A lone histidine sits on a strand of the target, a DUF538 family protein from seed plants, in a site that also takes in neighbouring strands and a charged helix. The binder is a nanobody, numbered sequentially along its chain. All structures and binding changes here are computed, not measured.

Target: MSKLTEEIKSRAEIYHGDEVCQVKSKELLKEIALPNGLLPLKDIEECGYDRESGYVWLKQKKSYTHKFDKIGKLVSYANEVTALVEKGKIKKLSGVKTKELLLWISLNEIFVEDPSTGNITFKTPSGLYRSFPVSAFEIEDKSNVKEI

Starting nanobody: DVQLVESGGGLVQAGGSLRVSCAASGRTSSIYVVGWFRQAPGKEREFVAAILWSSDYTYYADSVKGRFTISRDSAKNTVYLQMNSLKPEDTAVYYCAAKGPEKKVFGRRPSYYDYWGQGTQVTVSS

A model of the two together, with the target as the first chain:
Amino acid sequence: MSKLTEEIKSRAEIYHGDEVCQVKSKELLKEIALPNGLLPLKDIEECGYDRESGYVWLKQKKSYTHKFDKIGKLVSYANEVTALVEKGKIKKLSGVKTKELLLWISLNEIFVEDPSTGNITFKTPSGLYRSFPVSAFEIEDKSNVKEI
Amino acid sequence: DVQLVESGGGLVQAGGSLRVSCAASGRTSSIYVVGWFRQAPGKEREFVAAILWSSDYTYYADSVKGRFTISRDSAKNTVYLQMNSLKPEDTAVYYCAAKGPEKKVFGRRPSYYDYWGQGTQVTVSS
């Protein structure tokens, strides 16, 4: 355990429980200009965010595989997902895999390089990448919906 | 408001054990998390352990993992810190602290905590 890891732990804001962690993860995604449906984890037990380094973690009770219906892709999320975040980019992603041709392949980066294209890119450690419409990963924001 | 009173500090030989207690009174229904901090002479107050008031979910500083155990007795509104395998570097004033449920956020920095006890001295002789 490095001295840097201890500094991250000491600086981080920590949240416990699914309700608050669901809200906070979506707020973070909005803050860094990424679609709010990128992290569809279930039963989040704990999450944390160190704003200085950009380090985030999410702990769920068990791993979860999600199908993104609009792109027909399965993405698995381990019980612990970690990353470094910055505007428009998730990097050093750990605990996330996508299924390609019967194989589960790790993802290490997710980013929007040019927002005007409307595309989001997923990249493996080996440099293989796929791009998709940002809209495939958006969840409707109900905050501006009138009651009637 | 919440009042916190620590007790159980004392002098103990290295390798020994000690249990400190934090009795909470007042508006204890407004407690979200209770933490233990410690401060050695000339050092900043540092995080030791925390426990969520309702779920008993716990957090530990790396320096005390496996040696210290935080627990709660809900009937007595009391949080305990069981300290085993004590070392001279554990010598400090131990403070109990509590945070209310606002935003359901907490952390390891003292600034997260709203209520503080007066502290109890723990001295570990070599």

Mutated residues always belong to the binder. Each mutant is built on, and compared with, the best design so far, called the working design.

## Positions 55 and 108

Do serine 55 to aspartate and arginine 108 to glutamate damage binding?

Result: They don't; predicted binding improves, and both carry forward. In CDR3, Glu108 rests against the target's Lys9 and Ser10 as arginine did, but its negative charge plausibly suits the lysine better. In CDR2, Asp55 only grazes the target's His16, like the serine. Neither mutation can be credited alone.

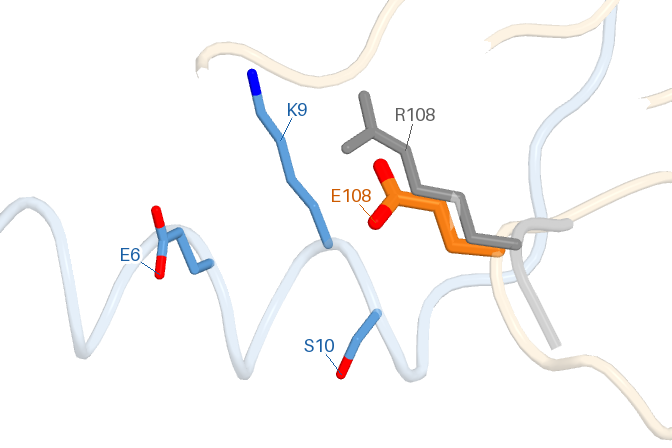
Arginine 108 to glutamate near the target's Glu6, Lys9 and Ser10, with the old side chain gray, the new one orange and target residues blue. Throughout, dashed lines are the polar contacts of just the one model drawn; a bond that most other predictions lack is treated as absent in the text.

## Position 103

Lysine 103 to proline: keep or toss?

Result: Keep; modelled binding improves, and this becomes the working design. The CDR3 lysine brushes the target's Tyr15 and Ile148, whereas proline makes no lasting contact. The benefit may be indirect, perhaps through a stiffer loop. The binder's Asp55 also gains a hydrogen bond to His16.

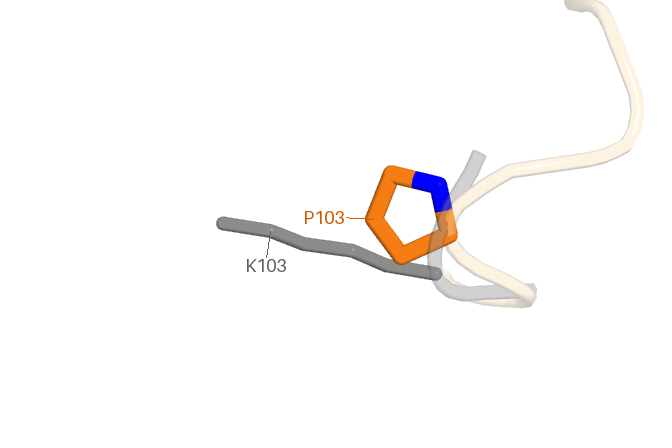
Lysine 103 to proline, with no target residue near enough to draw.

## Position 109

Up, down or flat: how does arginine 109 to valine affect binding?

Result: Far down in the prediction, with no reliable binding pose. This CDR3 arginine only skims the target's Ser10 and Arg11, so its contacts do not explain the loss.

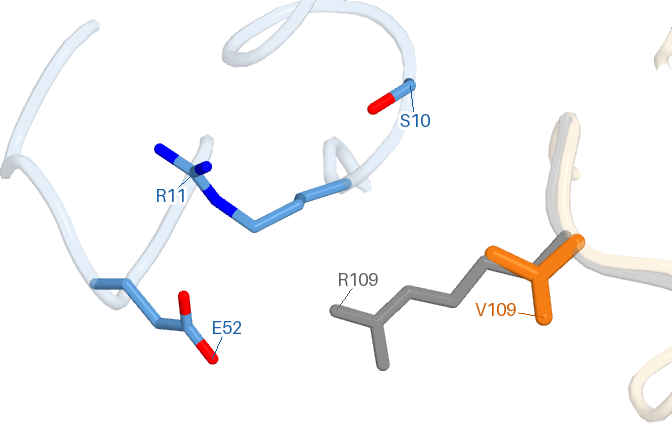
Arginine 109 to valine, laid onto the earlier pose near the target's Ser10, Arg11 and Glu52.

## Positions 105 and 109

Would valine 105 to proline with arginine 109 to lysine improve on the working design?

Result: No, a large predicted step backward, leaving the pose uncertain. Val105 in CDR3 lies against the target's Glu13 and Tyr15, and proline may distort the backbone there. Lysine preserves the charge at 109, but either mutation could be responsible.

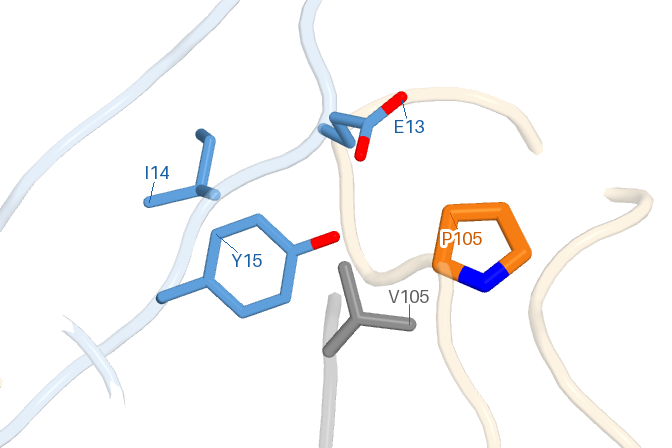
Valine 105 to proline, laid onto the earlier pose beside the target's Glu13, Ile14 and Tyr15.

## Positions 52 and 104

Do leucine 52 to serine and lysine 104 to tyrosine weaken or strengthen binding?

Result: They sharply weaken predicted binding, and no credible pose emerges. Leu52 in CDR2 presses on the target's His16, while Lys104 in CDR3 just reaches its Tyr15. Serine may be too small to cover the histidine, though the new tyrosine could also matter.

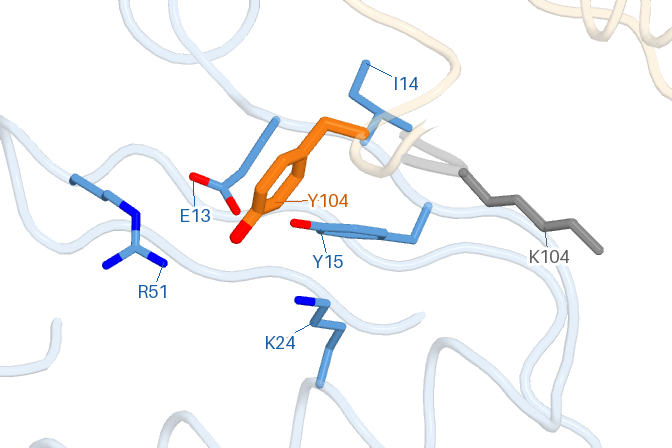
Lysine 104 to tyrosine, laid onto the earlier pose near the target's Glu13, Ile14, Tyr15, Lys24 and Arg51.

## Positions 55 and 59

Could aspartate 55 to glycine and tyrosine 59 to tryptophan cost the binder some grip?

Result: No, the predicted grip stays about the same, and the working design stands. Glycine gives up the hydrogen bond to the target's His16. Trp59 in CDR2 keeps tyrosine's contacts with the target's Ile14 and Glu46 and adds Lys9, which also hydrogen-bonds to the backbone of the binder's Tyr60. Gains and losses may cancel.

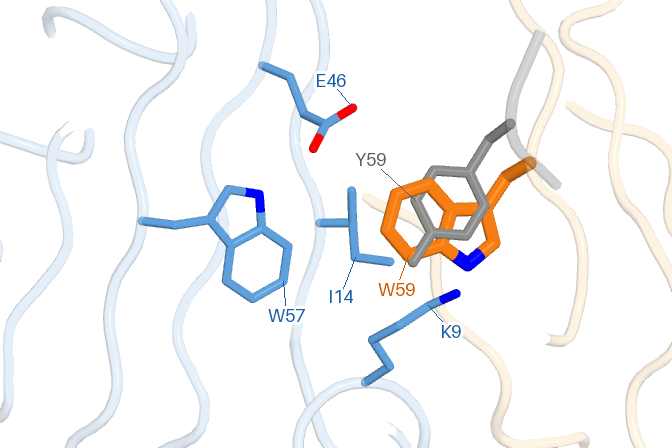
Tyrosine 59 to tryptophan among the target's Lys9, Ile14, Glu46 and Trp57.

## Positions 32 and 109

Do tyrosine 32 to phenylalanine and arginine 109 to serine damage binding?

Result: They do; computed binding suffers badly. In CDR1, position 32 loses its faint touch on the target's His16. Ser109 still brushes Ser10 but no longer Arg11, and the binder's Tyr112 gains a hydrogen bond to the backbone of the target's Ala12. These small shifts hardly explain the drop, although every mutant lacking Arg109 fares poorly.

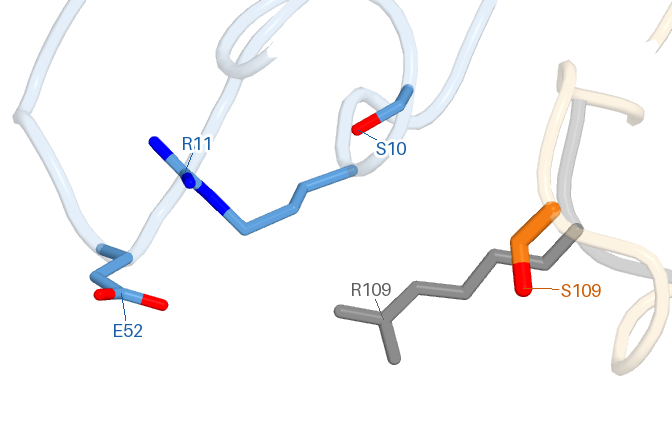
Arginine 109 to serine near the target's Ser10, Arg11 and Glu52.

## Position 57

Tyrosine 57 to glycine: keep or toss?

Result: Toss; predicted binding is far worse, with no dependable pose. This CDR2 tyrosine lies against the target's His16 and Glu45 and hydrogen-bonds to Glu46. Glycine has no side chain to do either job, which likely explains the loss.

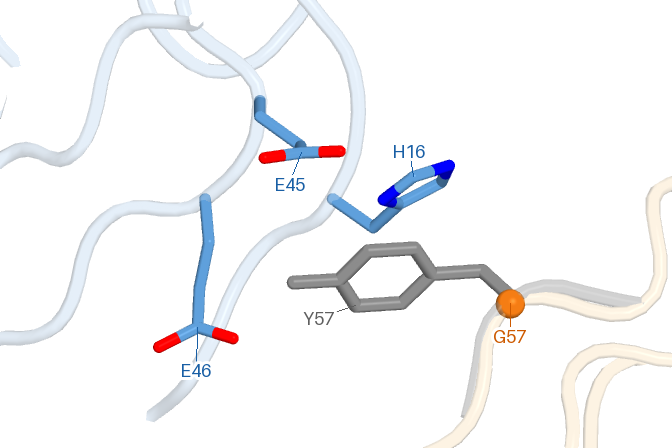
Tyrosine 57 to glycine, laid onto the earlier pose by the target's His16, Glu45 and Glu46.

## Positions 32 and 106

Up, down or flat: what do tyrosine 32 to arginine and phenylalanine 106 to isoleucine do to binding?

Result: Steeply down as modelled, and the pose is unresolved. Phe106 in CDR3 sits against the target's Ile14, and their backbones share a hydrogen bond. Isoleucine may fit less well than the flat ring, but the new charge near the target's His16 is another suspect.

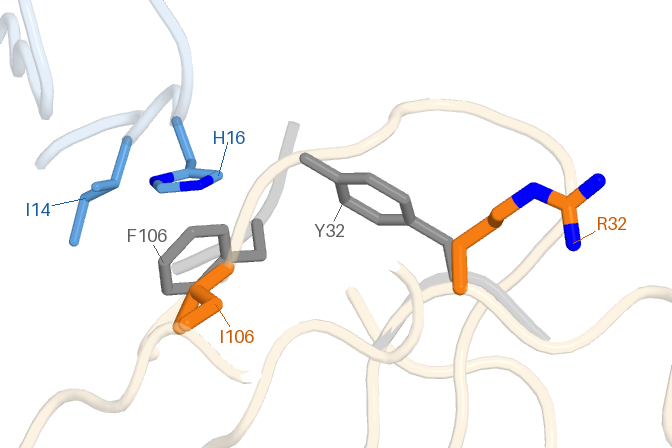
Phenylalanine 106 to isoleucine and tyrosine 32 to arginine, laid onto the earlier pose by the target's Ile14 and His16.

## Position 57 again

Is tyrosine 57 to leucine an improvement on the working design?

Result: No, a large step backward in predicted binding, without a trustworthy pose. Leucine offers neither a ring for the target's His16 nor a hydroxyl for Glu46, so hydrophobic bulk alone appears insufficient.

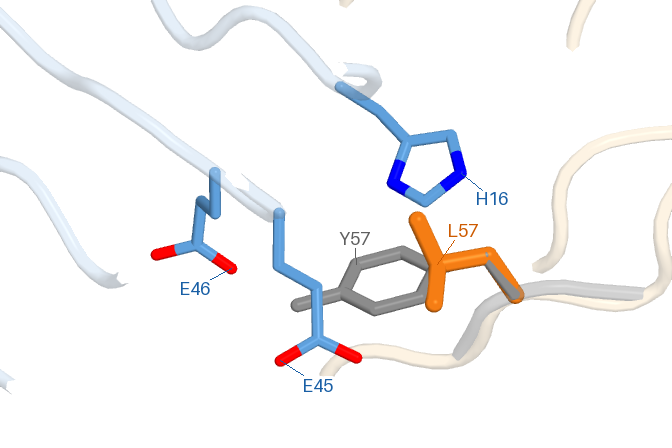
Tyrosine 57 to leucine, laid onto the earlier pose by the target's His16, Glu45 and Glu46.

## Positions 52 and 55

Do leucine 52 to histidine and aspartate 55 to serine weaken or strengthen binding?

Result: They greatly weaken modelled binding, and no pose is convincing. Both original residues contact the target's His16. The starting design has a pose with Ser55, so suspicion leans toward the polar histidine at 52, though it is not tested alone.

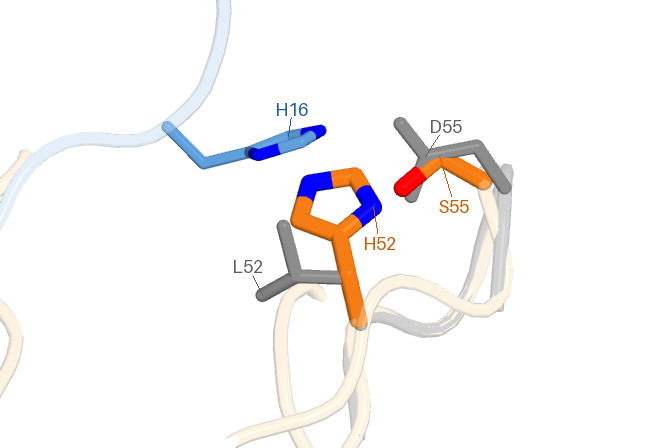
Leucine 52 to histidine and aspartate 55 to serine, laid onto the earlier pose at the target's His16.

## Positions 57 and 105

Could tyrosine 57 to serine and valine 105 to leucine cost the binder some grip?

Result: Yes, the predicted grip loosens drastically, leaving the pose in doubt. Serine's hydroxyl probably falls short of the target's Glu46. Losing Tyr57 could account for everything, so leucine's fit against the target's Glu13 and Tyr15 remains unknown.

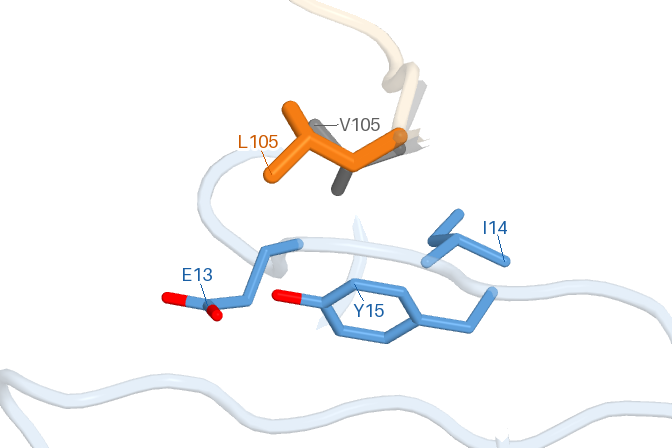
Valine 105 to leucine, laid onto the earlier pose beside the target's Glu13, Ile14 and Tyr15.

## Positions 32 and 106 again

Do tyrosine 32 to isoleucine and phenylalanine 106 to glycine damage binding?

Result: They do; predicted binding suffers heavily, with no settled pose. Glycine removes the ring that meets the target's Ile14 and may loosen the backbone pairing. Tyr32, at the edge of the target's His16, changes too, so the cause stays open.

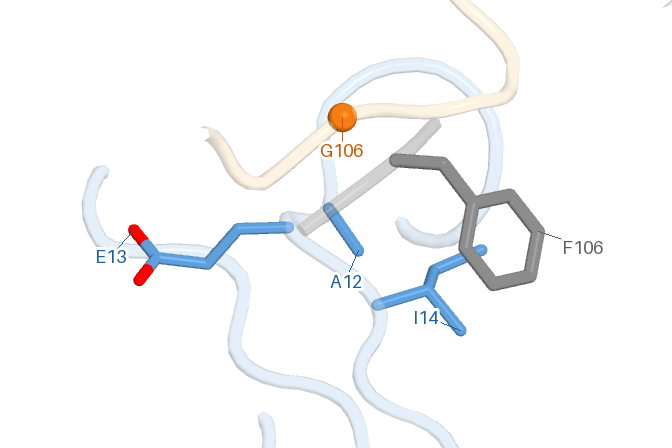
Phenylalanine 106 to glycine, laid onto the earlier pose along the target's Ala12, Glu13 and Ile14.

## Positions 57 and 105 again

Tyrosine 57 to threonine with valine 105 to phenylalanine: keep or toss?

Result: Toss; computed binding is much worse, and the pose is unreliable. Threonine, like serine, lacks tyrosine's ring and reach toward the target's Glu46. Phenylalanine might crowd the target's Glu13 and Tyr15, but its effect cannot be separated.

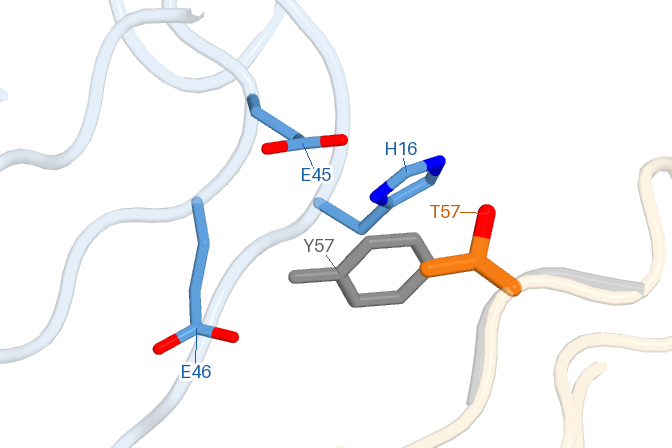
Tyrosine 57 to threonine, laid onto the earlier pose by the target's His16, Glu45 and Glu46.

## Positions 52 and 54

Up, down or flat: how do leucine 52 to tryptophan and serine 54 to lysine affect binding?

Result: Up in the prediction, and both carry forward. Trp52 rests on the target's His16 as leucine did, and the binder's Asp55 now nestles against that histidine too. Position 54 in CDR2 has no consistent target contact before or after. The broad tryptophan ring is a plausible source of the gain, but it is not isolated.

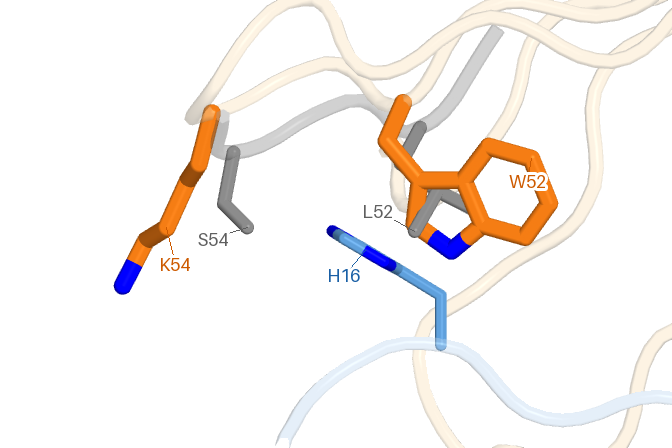
Leucine 52 to tryptophan and serine 54 to lysine at the target's His16.

## What the target wants

The best design is this last mutant, carrying Trp52, Lys54, Asp55, Pro103 and Glu108. Its interface is confidently modelled, and its predicted binding is far better than at the start.

Final nanobody: DVQLVESGGGLVQAGGSLRVSCAASGRTSSIYVVGWFRQAPGKEREFVAAIWWKDDYTYYADSVKGRFTISRDSAKNTVYLQMNSLKPEDTAVYYCAAKGPEPKVFGERPSYYDYWGQGTQVTVSS

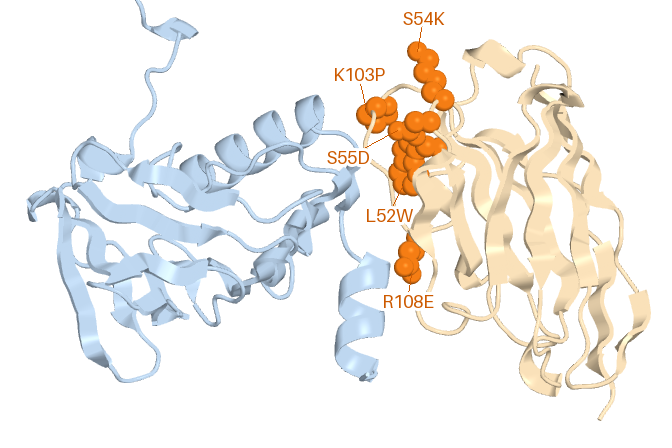
The final complex, with the target pale blue, the binder pale orange and side chains that differ from the start as orange spheres.

The predictions favor surrounding the target's His16 with a large hydrophobic residue at binder position 52 and tyrosine at 57, which also hydrogen-bonds to the target's Glu46. Asp55 adds a hydrogen bond to the histidine, though it may be dispensable. Either tyrosine or tryptophan appears to serve at 59.

Along the target's strand from Glu13 to Tyr15, they favor retaining the binder's Val105 and Phe106, although neither is mutated alone. Near the target's Lys9, acidic residues look suitable: the binder's Glu108 lies against it, and framework Asp62 forms a salt bridge. Proline is favored at 103 despite making no steady contact.

Above all, the predictions argue against replacing Tyr57 with a smaller, non-aromatic residue or giving up Arg109, however slight its contacts look. Polar residues at 52 and changes to Tyr32 also warrant caution, though that evidence comes only from paired mutations.